# A nanobody against the streptococcal DNA-entry nuclease

Target, DNA-entry nuclease from Streptococcus: MRKEEIFRLLGVSDETELESLLDYKSVEYADVITEENYFIINRETSKYGIPSIERSGFDIKKHKLLELSMDLNKQPYICEAYLTGESLDTLGSKKRKKLKDPVNWECVASDIFAKKYFHRGHIIGHSLANELVRNIYNKNKKILFVQTAWSNINLQRLNYYSQSYFENMLEEIIKNGKNILYKSKLIYKTKIDKIPIGIQIQAISIDEELSINVFIPNVSPGISIDYTEGKITRLE

Starting nanobody, numbered sequentially rather than by an antibody scheme: QVQLVETGGGLVQPGGSLRLSCTASGFTIKGLPLTWYRQAPGKQRELVAVIPGKGGNENYTDSVRGRFTISRDNTKNMVYLQMNSLKPEDTAVYYCNVGFLLSWGQGTQVTVSS

Here is the predicted structure of the unmutated complex.
Amino acid sequence: MRKEEIFRLLGVSDETELESLLDYKSVEYADVITEENYFIINRETSKYGIPSIERSGFDIKKHKLLELSMDLNKQPYICEAYLTGESLDTLGSKKRKKLKDPVNWECVASDIFAKKYFHRGHIIGHSLANELVRNIYNKNKKILFVQTAWSNINLQRLNYYSQSYFENMLEEIIKNGKNILYKSKLIYKTKIDKIPIGIQIQAISIDEELSINVFIPNVSPGISIDYTEGKITRLE
Amino acid sequence: QVQLVETGGGLVQPGGSLRLSCTASGFTIKGLPLTWYRQAPGKQRELVAVIPGKGGNENYTDSVRGRFTISRDNTKNMVYLQMNSLKPEDTAVYYCNVGFLLSWGQGTQVTVSS
């Protein structure tokens, strides 16, 4: 899916409008490299793309959930975490409890055609932070949001550069011995939107050698999303 | 300390070939996406090729598709760019990156000129 199609599906006119909604304006857009995929990577993250985290009073050797918030409309909003090797999913358990429905899930669940395009998305991935958020992961409305399958997972032919792709990248960085300051933010185009237009994921290693700053669009081939009303329209 | 070192650039005639290499040290590339970029004088750095860490296929910018091939050797901690049918517009400094390294290597100069 090309950049122009993604902007049209998001309802943004250009890169400048999209960047105005993001934290820290150092977002680099990659052109579509494939016929089937588009994603946004910030390749030249400035230090201003680093999550601003007060370090007073926390142990830099221990993982910690620093922020988990809702917006003024009680929708999931920001997750900030300090991640170490102890944060990763060490067991890879396949016995998961049933996920609770995200805020506004009824918008997509009431239409059987629309429902197949959506997942219960997570503001912070299981593989990356399971040991940090184990007790709340499947039940906390601050963690769950309405997300397209295309945005959420790496499907071989549909989207190689999904949220799970970048979370797996961060997992490999942590396995390489880096401790990470992580921030994700759900981007709502307007304050009344029921569904976010995407998720911004920012991370930096404590040694400042490695960082990402990416925007992952909440779109799917084959549908249009009215993010304000939560209405799904099938595309021909 | 994380470092990426690019080698294999040089002067070549139009229609010629070069193979670029990138050696990573201070971390293991297995499971990570690897990217080649290039920067011509007075221009912004542009993406050339991507090889995913897990699943999926290699991808290329349109101007190099069918001429360039990205590959990796996880056991040697290396990534490669095979460049065939080189054109004068391919003249640039070429860089590799893992998609999140804040610093860049020195790069390797490729010059395509008669």
């Amino acid at each position: 899916m090309r950049k122009e199609e993604i902007f049209r599906l998001l309802g943004v006119s250009d890169e400048t409008e999209l960047e105005s909604l993001l934290d820290y304006k150092s977002v680099e857009y990659a052109d579509v490299i494939t016929e089937e995929n588009y994603f946004i990577i910030n390749r030249e993250t400035s230090k201003y793309g680093i999550p601003s985290i007060e370090r007073s009073g926390f142990d830099i050797k221990k993982h910690k959930l620093l922020e988990l918030s809702m917006d003024l409309n009680k929708q999931p909003y920001i997750c900030e975490a300090y991640l170490t090797g102890e944060s990763l999913d060490t067991l890879g358990s396949k016995k998961r409890k049933k996920l609770k429905d995200p805020v506004n899930w009824e918008c997509v669940a009431s239409d059987i055609f629309a429902k197949k395009y959506f997942h219960r998305g997570h503001i912070i991935g299981h593989s990356l932070a399971n040991e940090l958020v184990r007790n709340i992961y499947n039940k906390n409305k601050k963690i769950l949001f309405v997300q397209t399958a295309w945005s959420n997972i790496n499907l071989q032919r549909l989207n190689y550069y999904s949220q799970s792709y970048f979370e797996n990248m961060l997992e490999e960085i942590i396995k390489n011995g880096k401790n990470i300051l992580y921030k994700s933010k759900l981007i709502y185009k307007t304050k009344i939107d029921k569904i976010p237009i995407g998720i911004q994921i920012q991370a930096i290693s404590i040694d400042e050698e490695l960082s990402i700053n990416v925007f992952i669009p909440n779109v799917s081939p084959g549908i249009s999303i009215d993010y304000t009303e939560g209405k799904i329209t099938r595309l021909e | 300390q994380v470092q990426l070192v690019e080698t294999g650039g040089g002067l070549v005639q139009p229609g010629g070939s070069l193979r670029l290499s990138c050696t990573a040290s201070g971390f293991t590339i297995k499971g990570l996406p690897l990217t080649w970029y290039r920067q011509a004088p007075g221009k912004q750095r542009e993406l050339v090729a991507v090889i995913p860490g897990k699943g999926g296929n290699e991808n290329y910018t349109d101007s190099v598709r069918g001429r360039f091939t990205i590959s990796r050797d996880n056991t040697k901690n290396m990534v490669y760019l095979q460049m065939n049918s080189l054109k004068p517009e391919d003249t640039a400094v070429y860089y590799c990156n893992v998609g999140f390294l804040l610093s860049w290597g020195q790069g390797t100069q490729v010059t395509v000129s008669s």

All structures here are computed, and every verdict on binding comes from a predicted interface, not a measurement.

## 1. Proline 33 to phenylalanine

The first step replaces Pro33 in the binder's CDR1 loop, where it rests against the target's helical residues Tyr165 and Met169. Modelled in complex with the target, the phenylalanine variant is seemingly a far weaker binder, and the starting design remains the running best.

No reliable binding arrangement emerges, so there are no new contacts to inspect. Proline is compact and restrains the backbone, and the loop may depend on that shape in a way that hydrophobicity alone cannot supply.

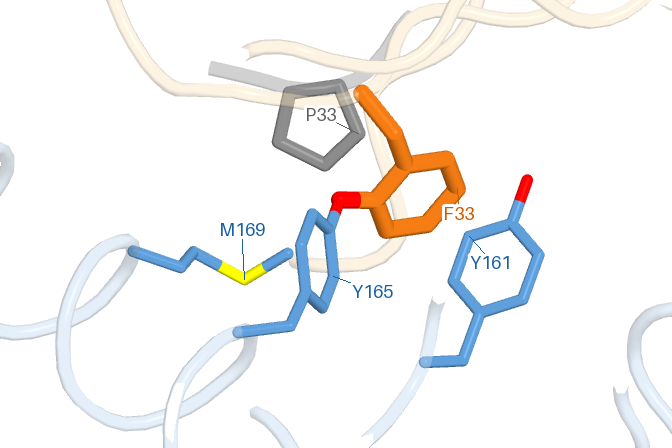
Proline 33 to phenylalanine near the target's Tyr161, Tyr165 and Met169, with the old side chain gray, the new one orange and target residues blue. Here and below, any dashes link polar atoms that lie close in one sampled model; some don't hold up in repeat predictions, and the text doesn't count them.

## 2. Glycine 55 to aspartate

The binder's Gly55, in CDR2, has no persistent contact with the target. With aspartate in its place, the interaction is predicted to be reinforced, and this variant becomes the running best.

The nanobody shifts on the target, but Asp55 only grazes the target's Asn154, which hardly explains the gain. An indirect effect is possible, since replacing glycine narrows the conformations open to a loop.

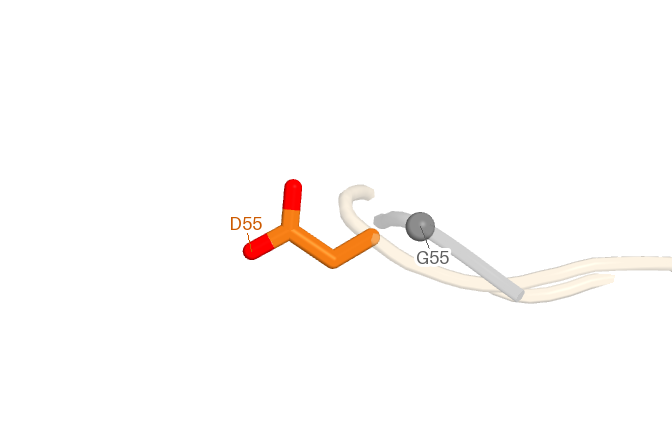
Glycine 55 to aspartate, with no target residue near enough to be drawn.

## 3. Asparagine 59 to leucine

Asn59, also in the binder's CDR2, lies against the target's Ile33 and Thr34. Replacing it with leucine is expected to leave the nanobody binding about as well as before, so the running best keeps asparagine.

Leucine retains the contact with the target's Ile33 and trades Thr34 for Tyr160, while the binder's Asn57 gains a backbone hydrogen bond with that tyrosine. These exchanges apparently balance, suggesting that the site accepts either a polar or a nonpolar side chain of this size.

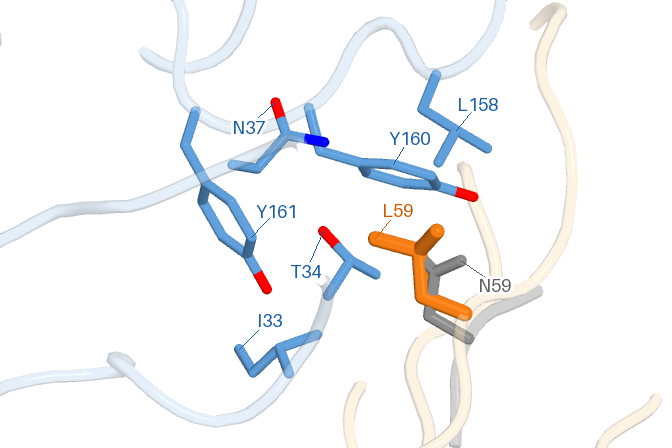
Asparagine 59 to leucine, with target residues including Ile33, Thr34 and Tyr160.

## 4. Proline 33 to alanine

This step returns to the binder's Pro33, which meets the target's Tyr165 and Met169 in the starting model. The alanine variant appears in modelling to be a much weaker binder than the running best and is set aside.

Again the prediction settles on no dependable complex. Since a small side chain fares as poorly as a large one, crowding cannot be the whole explanation. Both replacements remove the proline ring, which probably helps to shape CDR1.

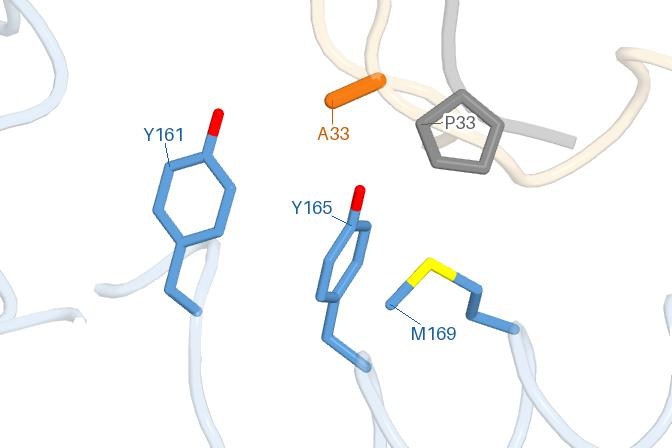
Proline 33 to alanine beside the target's Tyr161, Tyr165 and Met169.

## 5. Leucine 32 to serine

The neighbouring CDR1 residue, Leu32, packs against Met169 and Glu172 on the target's helix. Owing to its replacement by serine, the predicted interaction is severely undermined, and leucine stays.

Ser32 loses the target's Met169 and only brushes Glu172. The binder's Arg65 also gives up a hydrogen bond to the backbone of the target's Ile33. A short, polar side chain probably cannot cover the methionine as leucine does.

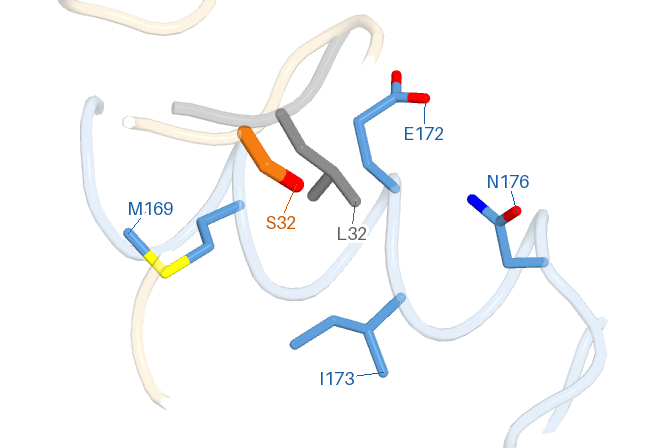
Leucine 32 to serine, with the target's Met169, Glu172, Ile173 and Asn176.

## 6. Leucine 102 to tyrosine

Leu102, in the binder's CDR3, packs against the target's Glu209 and Ser211 and forms a backbone-to-backbone hydrogen bond with Glu209. Tyrosine here is predicted to make the nanobody bind worse, and the running best is unchanged.

The ring contacts the target's Arg43, Lys47 and Ser211, but the backbone bond disappears. Elsewhere, the binder's Val50 gains packing with the target's Tyr160 and its Asn97 a hydrogen bond with the target's Arg43, while its Arg65 loses the bond to Ile33. The added contacts apparently do not compensate for unpairing the backbone beside a target strand.

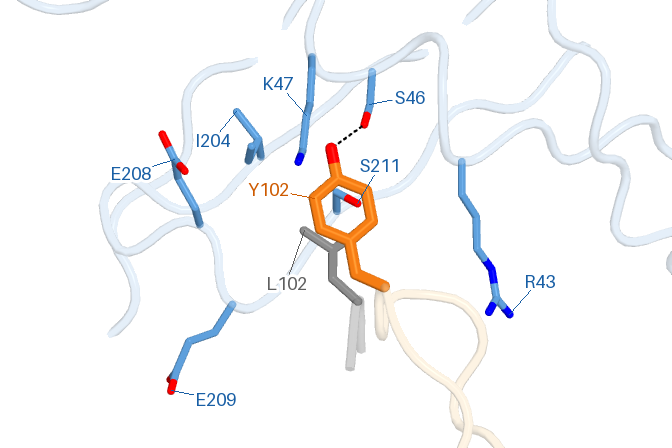
Leucine 102 to tyrosine among target residues including Arg43, Lys47, Glu209 and Ser211.

## 7. Leucine 102 to glutamate

The same binder leucine, lying against the target's Glu209 and Ser211, now becomes glutamate. In the modelled complex this variant is seemingly a weaker binder, and it is not carried forward.

Glu102 hydrogen-bonds to the target's Ser211 but loses leucine's packing and the backbone bond with Glu209. The binder's Arg65 again loses its bond. A negative charge is probably ill suited to the neighbourhood of the target's Glu208 and Glu209.

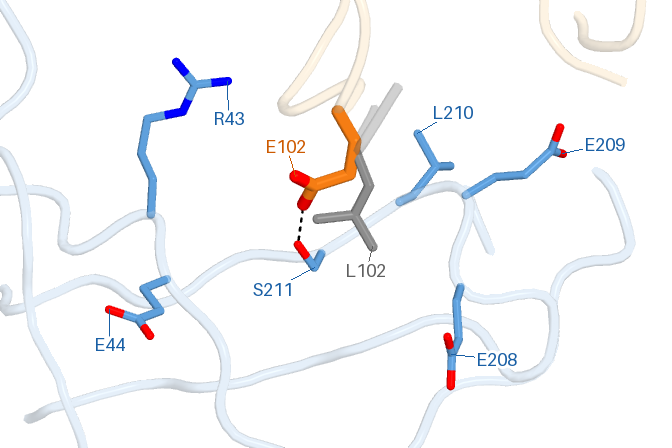
Leucine 102 to glutamate, with target residues including Glu208, Glu209 and Ser211.

## 8. Glycine 31 to isoleucine

Gly31, in the binder's CDR1, makes only glancing contact with the target's Glu172. With isoleucine substituted, the computed interaction is greatly undermined, so the running best retains glycine.

The variant has no trustworthy predicted placement, leaving the cause uncertain. Glycine permits backbone angles that a β-branched residue resists, and isoleucine may distort the loop or crowd the target's helix. A residue with little contact is not necessarily free to change.

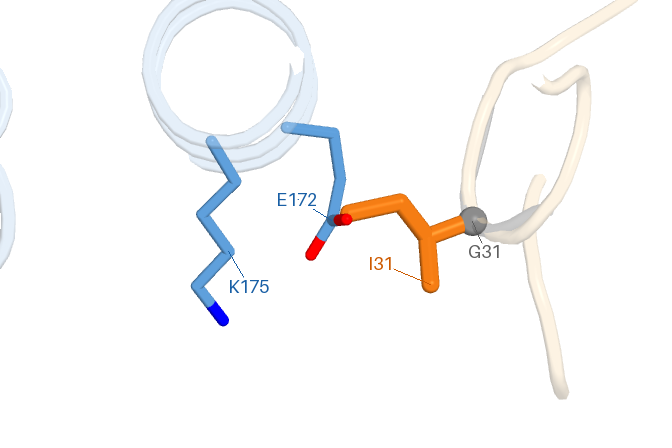
Glycine 31 to isoleucine, overlaid on the earlier design's pose, near the target's Glu172 and Lys175.

## 9. Leucine 102 to arginine

This step puts arginine in place of the binder's Leu102, the CDR3 residue that touches the target's Ser211 and pairs with the backbone of Glu209. The replacement is expected to make the nanobody bind better, and it joins Asp55 in the running best.

Arg102 preserves the backbone pairing, packs along the target's Lys47, Glu209, Leu210 and Ser211, and hydrogen-bonds to the backbones of Thr45 and Glu208. Its flexible stem probably stands in for leucine while its positive tip suits the acidic loop. Of the replacements here, only arginine keeps the backbone bond.

The gain comes even though the binder's Leu47, Asn59 and Arg65 all lose contact with the target's Ile33. The loss of the Arg65 bond is therefore unlikely, by itself, to explain the earlier setbacks.

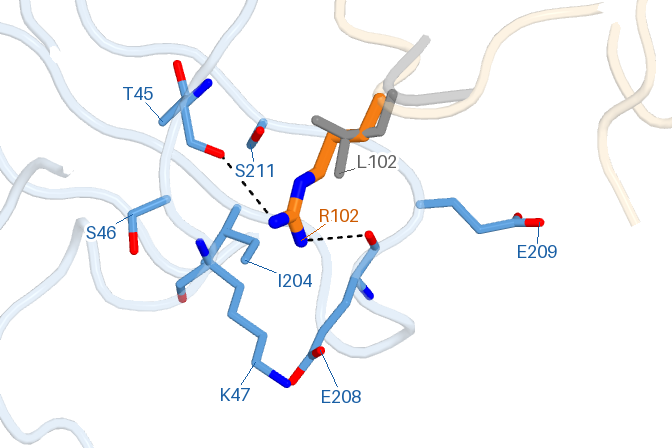
Leucine 102 to arginine, with target residues including Thr45, Lys47, Glu208, Glu209 and Ser211.

## 10. Glycine 99 to tyrosine

In the running best, Gly99 of CDR3 lightly touches the target's Arg43, Met169 and Ile173. The tyrosine variant, modelled with the target, looks to be a weaker binder and is dropped.

Tyr99 packs on the target's Met169, and the binder's Leu47 regains the target's Ile33. However, the binder's Phe27 and Tyr37 lose their packing with the target's Asn176 and Arg43, respectively. The ring may act as a wedge, making a local contact at the expense of others.

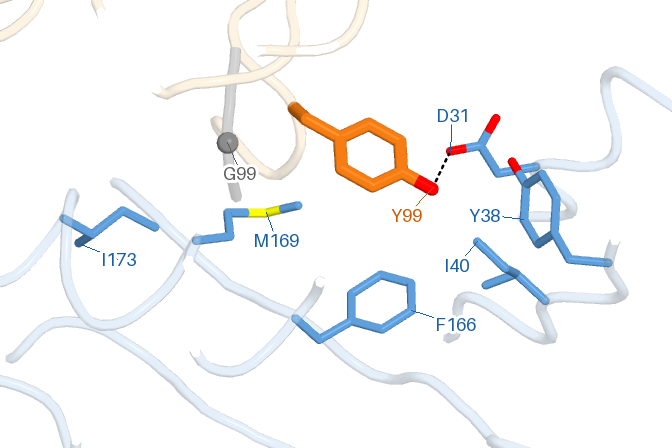
Glycine 99 to tyrosine, with target residues including Phe166, Met169 and Ile173.

## 11. Leucine 32 to phenylalanine

Here the binder's Leu32, seated against the target's Met169 and Glu172, becomes aromatic. As a result, the interaction is predicted to be strongly undermined, and the running best stands.

Phe32 keeps Glu172 but exchanges Met169 for Ile173 on the target's helix. The binder's Asn59 regains the target's Ile33, while its Phe27 and Tyr37 come away from Asn176 and Arg43. Serine and phenylalanine both forfeit the methionine contact, which suggests that the site needs leucine's particular size and shape.

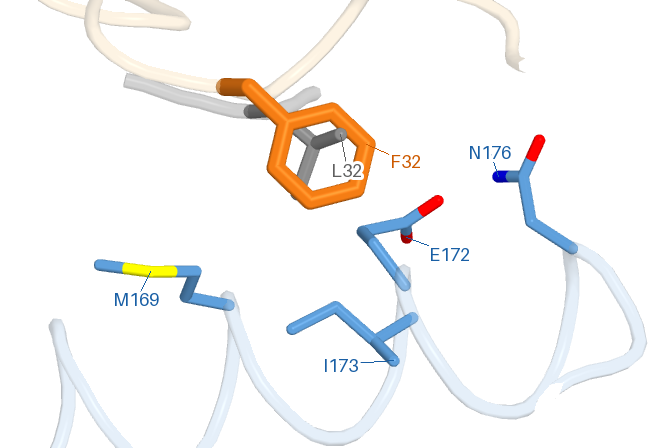
Leucine 32 to phenylalanine beside the target's Met169, Glu172, Ile173 and Asn176.

## 12. Leucine 101 to aspartate

The binder's Leu101, in CDR3, packs against Leu210 on the target's strand. Aspartate at this position is predicted to make the nanobody bind far worse, and it is not kept.

No credible complex is obtained. The likely cost is the loss of leucine-to-leucine packing, compounded by placing a negative charge beside a hydrophobic residue and close to the target's Glu209.

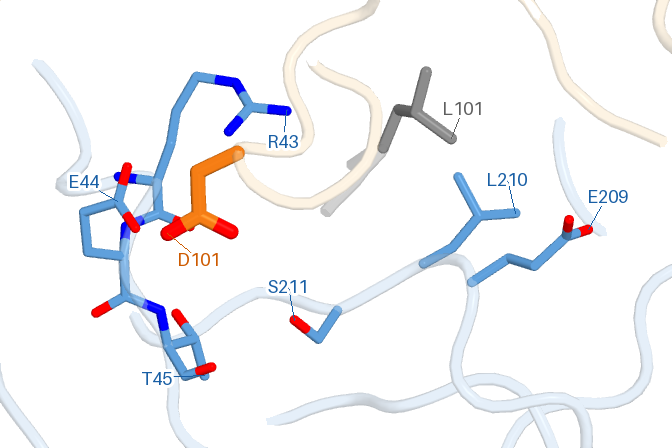
Leucine 101 to aspartate, overlaid on the earlier design's pose, with target residues including Glu44, Glu209 and Leu210.

## 13. Proline 52 to glutamine

Pro52, in the binder's CDR2, makes no lasting contact with the target. Modelled in the complex, the glutamine variant is seemingly a stronger binder, and it becomes the running best, retaining Asp55 and Arg102.

Gln52 packs against the target's Tyr160 and Tyr165 and hydrogen-bonds with Tyr161 and Tyr165. The binder's Asp55 now packs against and hydrogen-bonds with Tyr160, and its Leu47 returns to the target's Ile33. Tyrosines offer both flat rings and polar hydroxyls, and glutamine probably suits the cluster because it has the reach to lie along them and an amide that can donate or accept hydrogen bonds.

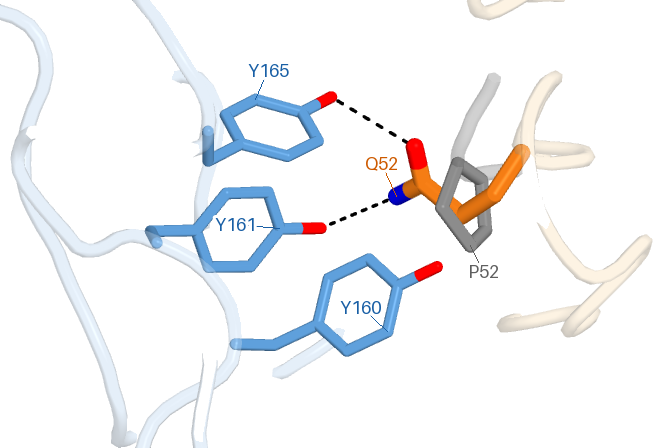
Proline 52 to glutamine, with the target's Tyr160, Tyr161 and Tyr165.

## 14. Proline 33 to alanine, with Gln52 present

The binder's Pro33, which now packs only against the target's Met169, is again replaced by alanine. The modelled interaction is heavily undermined, and proline stays in the running best.

This time a complex forms, but in a shifted position. Ala33 packs against the target's Tyr161 and Tyr165 and makes a backbone hydrogen bond with the latter. The binder's Val2 gains the target's Leu210, but its Phe27 loses Ile173, Asn176 and Leu210. This supports the inference that proline positions the wider CDR1 loop, a role that new local contacts cannot replace.

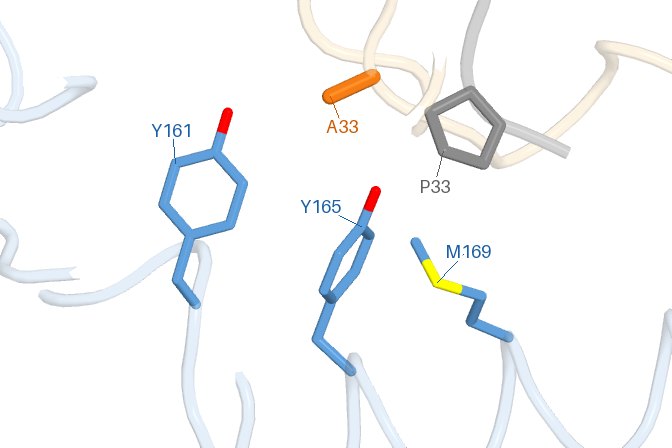
Proline 33 to alanine in the Gln52 design, near the target's Tyr161, Tyr165 and Met169.

## 15. Leucine 32 to phenylalanine, with Gln52 present

The binder's Leu32 still lies against the target's Met169 and Glu172 when phenylalanine is tried again. The replacement is expected to make the nanobody bind worse, though by less than before, and it is set aside.

Phe32 once more contacts the target's Glu172 and Ile173 without Met169, and the binder's Phe27 loses Ile173. The larger ring seems to intrude on a surface that Phe27 otherwise covers.

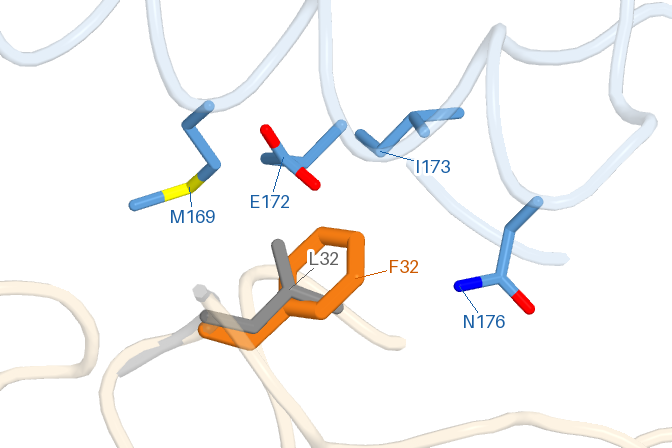
Leucine 32 to phenylalanine in the Gln52 design, with the target's Met169, Glu172, Ile173 and Asn176.

## What the predictions favor

The best design overall comes from step 13 and combines glycine 55 to aspartate, leucine 102 to arginine and proline 52 to glutamine. It is predicted to bind far better than the starting nanobody, although confidence in its modelled interface is only moderate.

Final nanobody: QVQLVETGGGLVQPGGSLRLSCTASGFTIKGLPLTWYRQAPGKQRELVAVIQGKDGNENYTDSVRGRFTISRDNTKNMVYLQMNSLKPEDTAVYYCNVGFLRSWGQGTQVTVSS

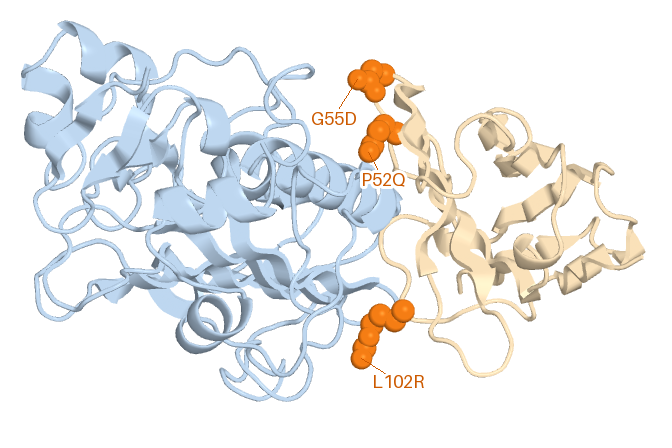
The whole final complex, with the target pale blue, the binder pale orange and the side chains that differ from the start as orange spheres.

Along the target's helix, around Met169, Glu172 and Ile173, the predictions favor a closely fitted CDR1 that keeps Gly31, Leu32 and Pro33. The binder's Phe27 and Thr28 extend this contact to the target's Asn176, though neither is varied here.

At the target's strand and the acidic loop before it, they favor backbone pairing supported by hydrophobic packing. The binder's Phe100, also unvaried, pairs with the target's Ser211 and packs against Phe166, Met169 and Ile212, while its Leu101 covers Leu210. Position 102 is best served by a long, positive side chain: in the final model, arginine keeps the backbone bond with the target's Glu209 and forms a salt bridge with Glu208.

At the target's Tyr160, Tyr161 and Tyr165, they favor polar CDR2 side chains that both pack and hydrogen-bond, as Gln52 and Asp55 do. Binder position 59 tolerates asparagine or leucine.

The changes to avoid in the binder are bulk at glycines 31 and 99, a much smaller or larger residue at 32, loss of the proline at 33, negative charge at 101 or 102, and any replacement at 102 that breaks the backbone pairing.